The target is fructokinase from Bacilli.

Target sequence: MVGYLRSHFNVPIEFDTDVNGAALGEYTWGAAKDADSCLYITVGTGIGAGAVVNGELVHGLSHPEMGHIMVRRHPKDSYEGTCPYHGDCLEGVAAGPSLSRRWGVQGAELTKDHPAWEMEAYYLAQALMNYILILSPQKIVMGGGVMKQLQLFPLIHSQLQQLLGGYLQLDETNANIADYIVPPQLGDNAGLCGALALAKKALAEA

Starting nanobody, numbered sequentially along the chain: QVQLVETGGGLVQPGGSLRLSCTASGFTFSKSIMTWYRQAPGKQRELVAVIFSSGKTTNYTDSVRGRFTISRDNTKNMVYLQMNSLKPEDTAVYYCNVVESNSWGQGTQVTVSS

Computed backbone of the complex, before any changes:
């Protein structure tokens, strides 16, 4: 994709990950367009994240692999974990394949009040606590197929507030949490929108 | 006991507009995520729009984005769906839903026909 775009558009094009593309897309045109920083998290076939800080994507030494952090196990969860490297890292217990293997059916087939969703929120809220304490993003956007289960948002909001225990005195983590941790606005095209945002930024800098 | 009552449906020509209302009671409306769904004959119920508790965060299915607007009035416990540029494929029963309790209204029929 990147090589084709460079050869046919005569502009400087930068390659990046799909989650970074989605983060930049939501930052530029989507759910985080009014913020100076954001974190985009996808929960689907895997778990990954991209961060924008001071208008720039975070790259680090390599792409930060936020989906593979360790989290505390839910006391009722006996599932071994799906991650081939870690077993029960965040992706190993909370990605779509982990849900389907733990419960024996696809997540979309579970009822909205199924105990799977409290357990899913238990893991995702811990991840968010870590990302908030490390990055302090002004907006968090949660996408991917698992997050189409809208009941996850109030569960995550509630569990994150319990985990934080009032430590942060921010409206975003307290009274305004429902506007802080939100679904993406760009739909299934977020990655493509991110690639276009990178091209737009490259043109402006040329 | 959660109660949701949808009103405002009707028959409209293509290109027309309708405004749906949902009156809510029996729960803390100002802390809830509210949605509109629709179901066309012989099809599964599908999400149309969502609005988070403060009214600031909204989202839409792609087929209605730019044409429909969800809003809420937390002082009146009301959710609205403004539907503009209506098309025959928007014909459906429209339902209001509370995400937290997964509670549904009775629905209101919208028919877009020339």
């Amino acid at each position: 994709m990147v090589g084709y775009l460079r050869s046919h558009f005569n502009v400087p094009i930068e390659f990046d990950t799909d989650v970074n593309g989605a983060a930049l897309g939501e930052y530029t045109w989507g759910a985080a367009k009014d913020a100076d920083s954001c974190l985009y998290i996808t929960v689907g076939t895997g778990i990954g994240a991209g961060a924008v800080v001071n208008g720039e994507l975070v790259h680090g030494l390599s792409h930060p692999e936020m989906g593979h952090i360790m989290v505390r196990r839910h006391p009722k969860d006996s599932y071994e974990g799906t991650c081939p490297y870690h077993g029960d890292c965040l992706e190993g217990v909370a990605a779509g394949p982990s849900l389907s293997r733990r419960w024996g059916v696809q997540g979309a087939e579970l009822t909205k009040d199924h105990p799977a969703w409290e357990m899913e929120a238990y893991y995702l809220a811990q991840a968010l606590m870590n990302y908030i304490l490390i990055l302090s993003p002004q907006k968090i956007v949660m996408g991917g197929g698992v997050m189409k289960q809208l009941q996850l948002f109030p569960l995550i909001h509630s569990q994150l507030q319990q985990l934080l225990g009032g430590y942060l005195q921010l409206d975003e983590t307290n009274a305004n949490i429902a506007d802080y941790i939100v679904p993406p606005q760009l739909g299934d095209n977020a990655g493509l929108c991110g690639a276009l945002a990178l091209a737009k930024k490259a043109l402006a800098e040329a | 006991q959660v109660q949701l009552v949808e009103t405002g449906g009707g028959l409209v020509q293509p290109g027309g507009s309708l405004r749906l209302s949902c009156t809510a009671s029996g729960f803390t409306f100002s802390k809830s995520i509210m949605t509109w769904y629709r179901q066309a004959p012989g099809k599964q119920r599908e999400l149309v729009a969502v609005i988070f508790s403060s009214g600031k965060t909204t989202n839409y299915t792609d087929s209605v984005r730019g044409r429909f607007t969800i809003s809420r009035d937390n002082t009146k416990n009301m959710v609205y769906l403004q539907m503009n540029s209506l098309k025959p494929e928007d014909t459906a029963v429209y339902y209001c839903n509370v995400v937290e309790s997964n509670s549904w209204g009775q629905g209101t029929q919208v028919t877009v026909s020339s």

All structures and binding outcomes here are computed predictions, and none has been measured.

The first variant changes the binder's K to L at position 56 and T to I at position 58, and the predicted outcome is a more stable complex. In CDR2, L56 rests against target D179 as the lysine did, while position 58 still only grazes target Q185. Binder V99 gains a contact with target P154, but the local contacts do not explain the improvement. Both substitutions are carried forward.

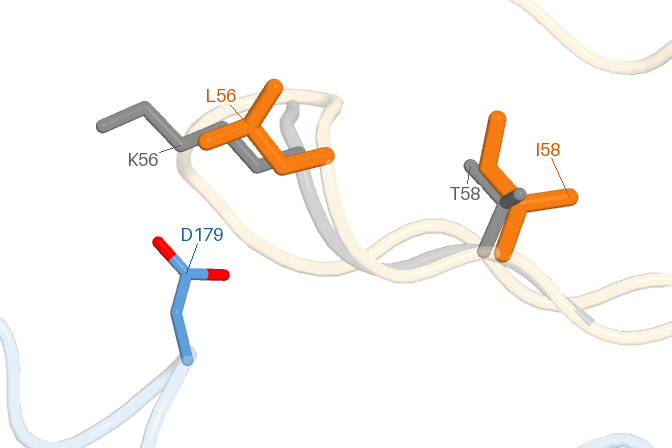
K to L at position 56 and T to I at position 58, with old side chains in gray, new ones in orange and target D179 in blue. Only one of the repeated predictions is pictured each time, with dashes for its possible hydrogen bonds; the discussion ignores those that don't recur across predictions.

Substituting V to A at position 50 and N to T at position 59 boosts predicted affinity. The smaller A50 largely withdraws from target L150. Further along CDR2, N59 hydrogen bonds to the backbone of target P184, whereas T59 lies against target P183, which binder T57 now also reaches. Nonpolar contact with the proline ring may outweigh what is lost, although neither substitution is tested alone. This becomes the best design so far.

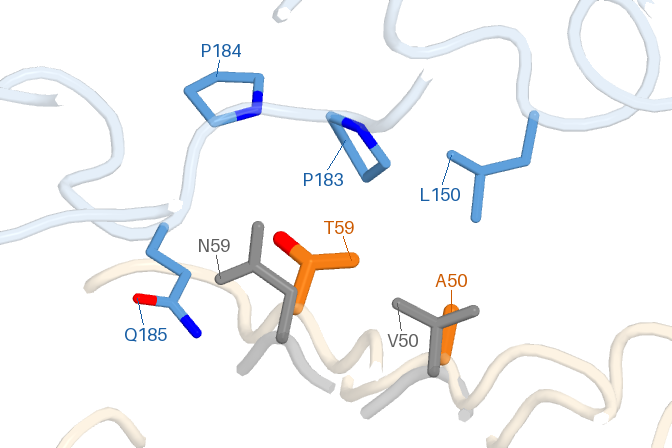
V to A at position 50 and N to T at position 59, with target L150, P183, P184 and Q185.

Following I to V at position 33 and F to Y at position 52, predicted affinity turns out far lower. Beforehand, I33 in CDR1 touches target P154, and F52 in CDR2 nestles among target F153, A178 and P183. The variant cannot be placed reliably on the target. Valine may be too short, or the tyrosine hydroxyl may suit this nonpolar patch poorly.

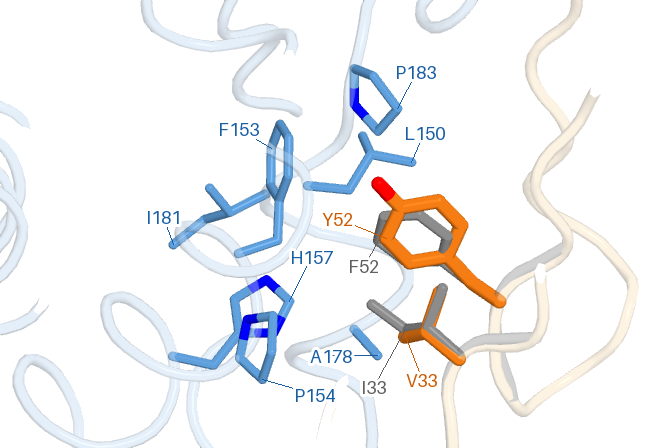
I to V at position 33 and F to Y at position 52, overlaid on the earlier pose near target F153, P154, A178 and P183.

For S to G at position 54 and L to D at position 56, the affinity prediction is a steep decline from the best design so far. Glycine gives up the serine's hydrogen bond to target D179, and D56, unlike the leucine, keeps no steady contact with the target. Binder F52 also loses target A178. Removing a hydroxyl while bringing a negative charge toward D179 plausibly pushes this part of CDR2 away.

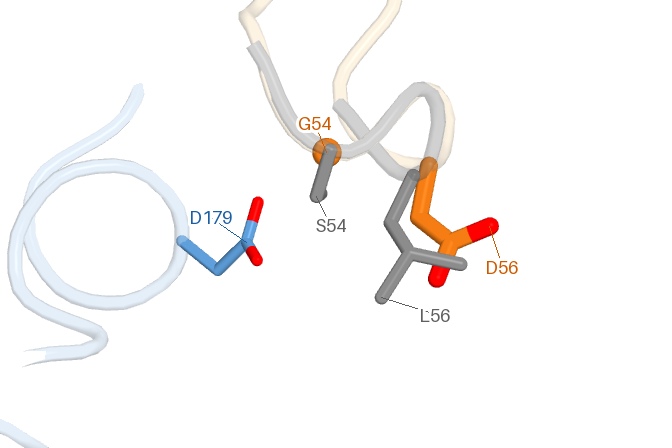
S to G at position 54 and L to D at position 56, with target D179.

If we introduce I to L at position 33 and L to K at position 56, we see tighter predicted binding. Position 33 shifts its contact from target P154 to target L150, a natural hydrophobic partner for leucine. The restored K56 lies against target D179, as L56 did, but offers a complementary charge. Binder F52 gains target H157, while binder T57 loses target P183. Either substitution could be responsible, and both are kept.

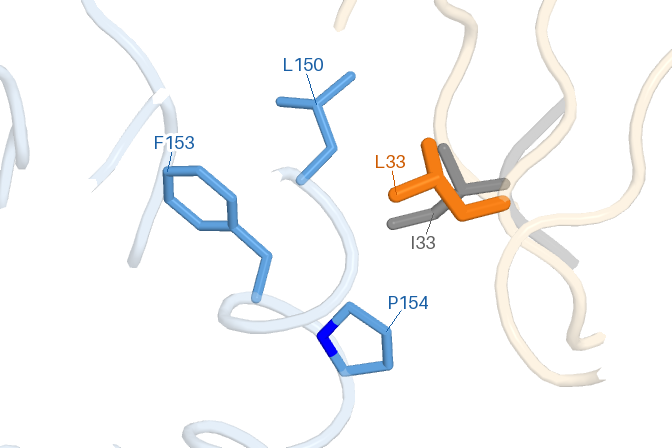
I to L at position 33, with target L150, F153 and P154.

All told, the variant with S to A at position 54 and I to T at position 58 is predicted to bind more weakly. Alanine has no hydroxyl to maintain the hydrogen bond with target D179, while position 58 only brushes target Q185 either way. The lost bond is a likely cause, consistent with the glycine variant, though removing I58 may contribute.

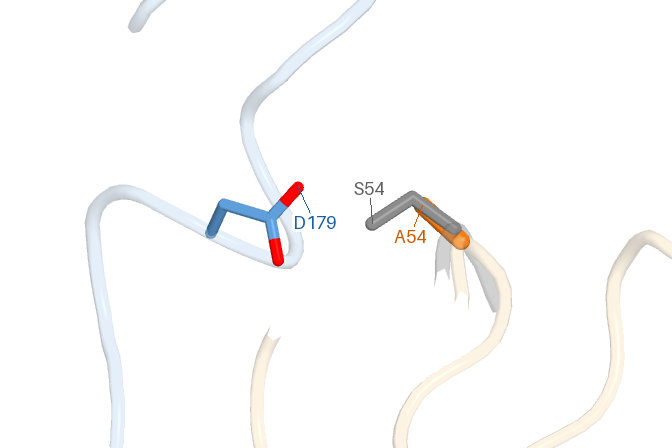
S to A at position 54, with target D179.

The modelled outcome of L to V at position 33 and V to L at position 99 is a much less stable complex. V33 loses the leucine's hold on target L150. In CDR3, where V99 touches target Q151, L99 also reaches target L150 and P154, and its backbone hydrogen bonds to target K112. Other contacts form too, but binder F52, E100 and N102 lose target H157, P154 and K112, respectively. A larger side chain can apparently add contacts at its neighbors' expense, although the short V33 may be the real liability.

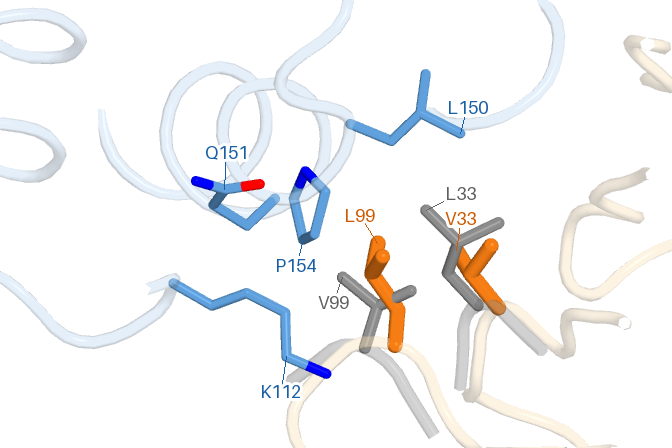
L to V at position 33 and V to L at position 99, with target K112, L150, Q151 and P154.

Substituting S to Y at position 54 and N to R at position 102 severely compromises predicted affinity. S54 had hydrogen bonded to target D179, and N102 in CDR3 had rested on target K112, but now no dependable binding arrangement emerges. Tyrosine may be too bulky for the serine's place, and arginine may be repelled by the target lysine.

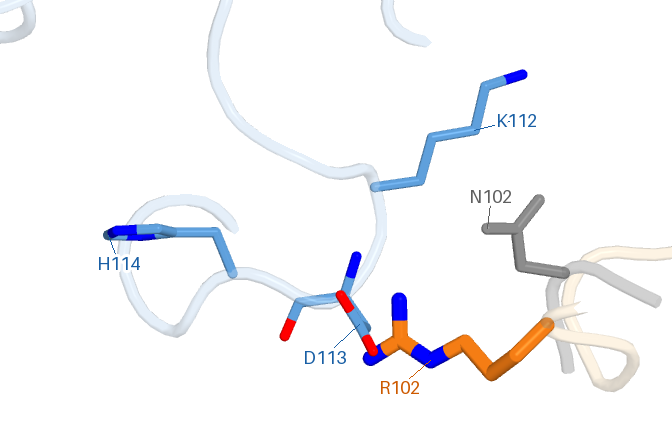
N to R at position 102, overlaid on the earlier pose near target K112, D113 and H114.

After T to G at position 57 and I to T at position 58, computed affinity turns out far lower. The variant's placement is uncertain, so only the old contacts can guide us. T57 hydrogen bonds to target D179 and presses against target V182, whereas I58 merely skims target Q185. Glycine supplies neither threonine's hydroxyl nor its methyl group, which may explain why this variant fares worse than the earlier one that also restored T58.

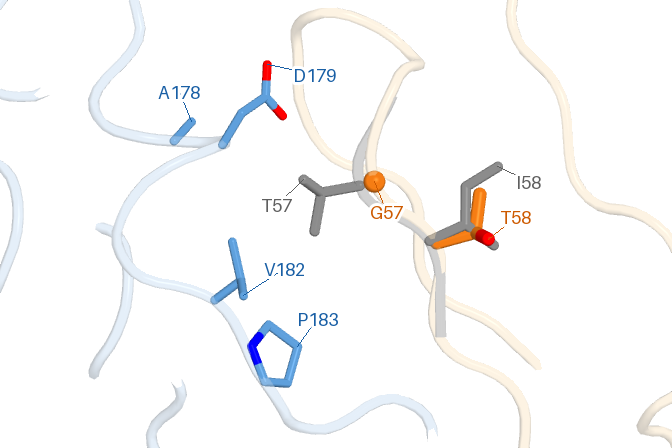
T to G at position 57 and I to T at position 58, overlaid on the earlier pose near target D179 and V182.

With I to L at position 58 and E to T at position 100, the affinity prediction is a sharp decline from the best design so far. I58 had little contact with target Q185, and E100 in CDR3 lay against target P154. The shorter threonine might miss that proline, but without a trustworthy model of the new complex, the size of the loss is unexplained.

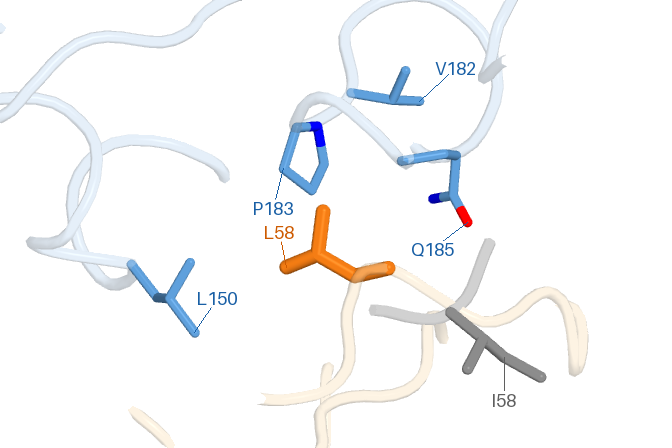
I to L at position 58, overlaid on the earlier pose near target V182, P183 and Q185.

If we introduce F to L at position 52 and T to Q at position 57, we see much looser predicted binding. No convincing complex forms in the model. Leucine probably cannot match the aromatic ring's coverage of target F153, H157, A178 and P183, and glutamine may be too long to bridge target D179 and V182 as threonine does.

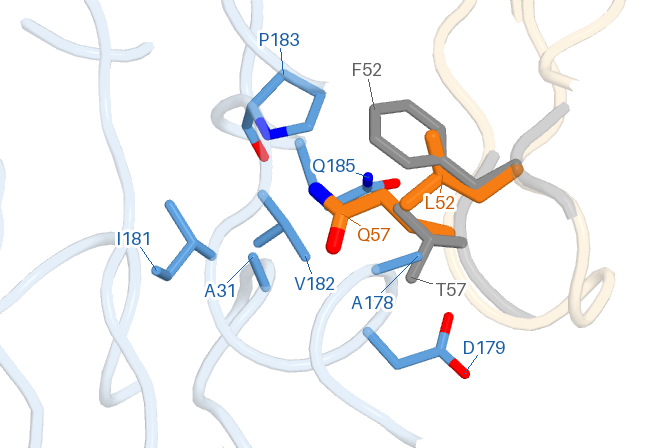
F to L at position 52 and T to Q at position 57, overlaid on the earlier pose near target A178, D179, V182 and P183.

Overall, the variant with S to T at position 53 and T to H at position 59 is expected to bind about as well as the best design so far. Position 53 stays at the fringe of target A178, and histidine takes over threonine's contact with target P183, suggesting some tolerance at both CDR2 sites. A new hydrogen bond from binder N97 to target K112 brings no evident net gain, and the variant is not kept.

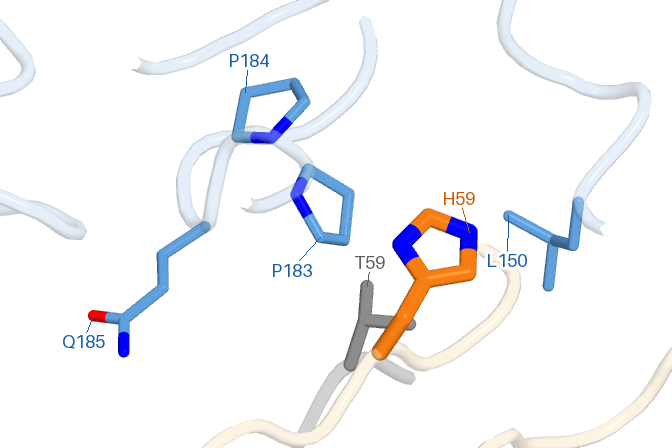
T to H at position 59, with target L150, P183, P184 and Q185.

The predicted outcome of F to S at position 52 and K to R at position 56 is a greatly destabilized complex. Its geometry cannot be assigned with confidence. Arginine preserves the positive charge that lysine holds beside target D179, so suspicion falls mainly on the small, polar serine, a poor replacement for a ring lying between target F153 and P183.

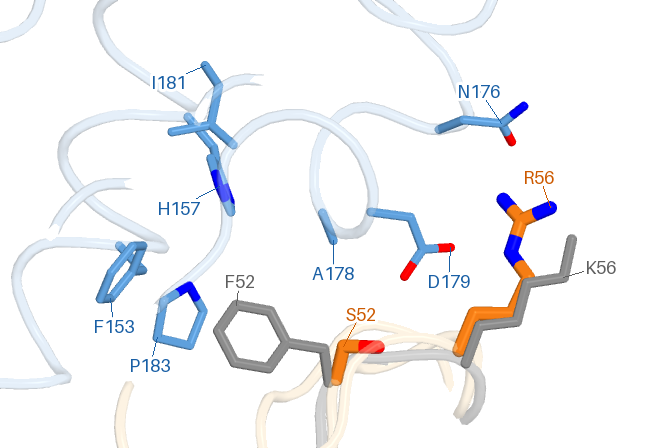
F to S at position 52 and K to R at position 56, overlaid on the earlier pose near target F153, H157, D179 and P183.

Substituting L to I at position 33 and A to G at position 50 leaves predicted affinity about the same. Position 33 returns from target L150 to P154, and G50, like alanine, scarcely reaches target L150. Binder F52 loses target H157, while binder T57, T59 and N97 gain contacts with target P183, L150 and K112, respectively. These shifts may cancel out, and neither substitution is adopted.

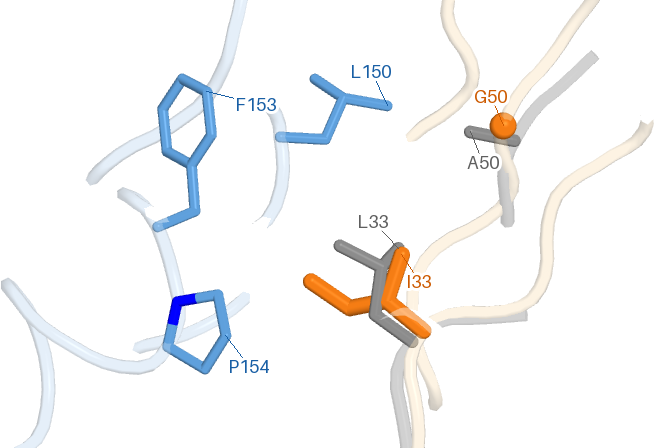
L to I at position 33 and A to G at position 50, with target L150, F153 and P154.

Following F to I at position 52 and K to R at position 56, modelled affinity turns out far lower. The variant has no reliable placement to compare with F52 in its patch around target F153, or with K56 beside target D179. Because isoleucine is nonpolar, the result suggests that position 52 needs shape as well as hydrophobicity, though a cost from arginine cannot be excluded.

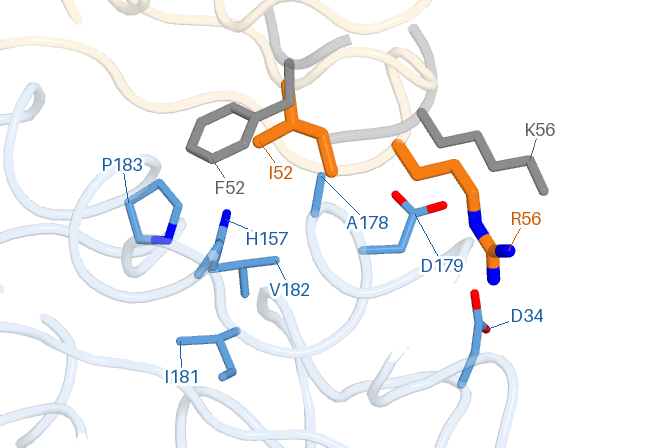
F to I at position 52 and K to R at position 56, overlaid on the earlier pose near target H157, A178, D179 and P183.

The best design overall is the fifth variant, which has a confidently modelled interface and is predicted to bind far better than the starting nanobody. It carries I to L at position 33, V to A at position 50, T to I at position 58 and N to T at position 59.

Final sequence: QVQLVETGGGLVQPGGSLRLSCTASGFTFSKSLMTWYRQAPGKQRELVAAIFSSGKTITYTDSVRGRFTISRDNTKNMVYLQMNSLKPEDTAVYYCNVVESNSWGQGTQVTVSS

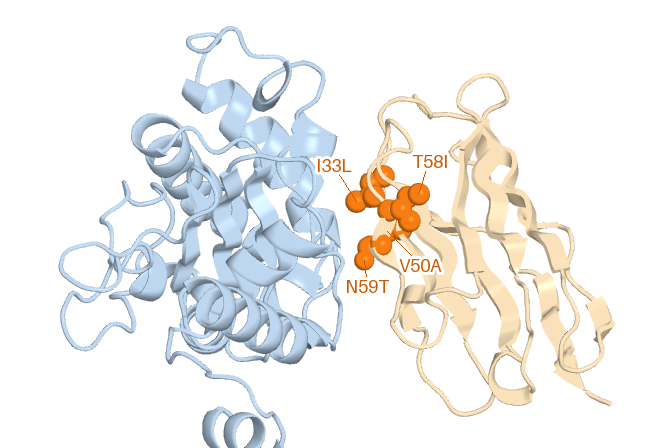
The final complex, with the target in pale blue, the binder in pale orange and side chains that differ from the start as orange spheres.

Against this target, the predictions favor a binder with phenylalanine at position 52, covering target F153, H157, A178 and P183, and small hydroxyl-bearing side chains at positions 54 and 57, hydrogen bonding to target D179. They accept lysine or leucine at position 56, leucine or isoleucine at 33, threonine or histidine at 59 and a small residue at 50. Isoleucine appears preferred at 58, for reasons its contacts do not reveal. Binder V99, E100 and N102 meet target Q151, P154 and K112, respectively, while framework L47 rests on target L150, and framework Y37 and R65 hydrogen bond to target K112 and the Q185 backbone.

The predictions disfavor variants that replace binder F52, S54 or T57, shorten position 33 to valine, or put like charges near target D179 or K112. Because the substitutions come in pairs, each of these preferences is an inference, best supported where several variants agree.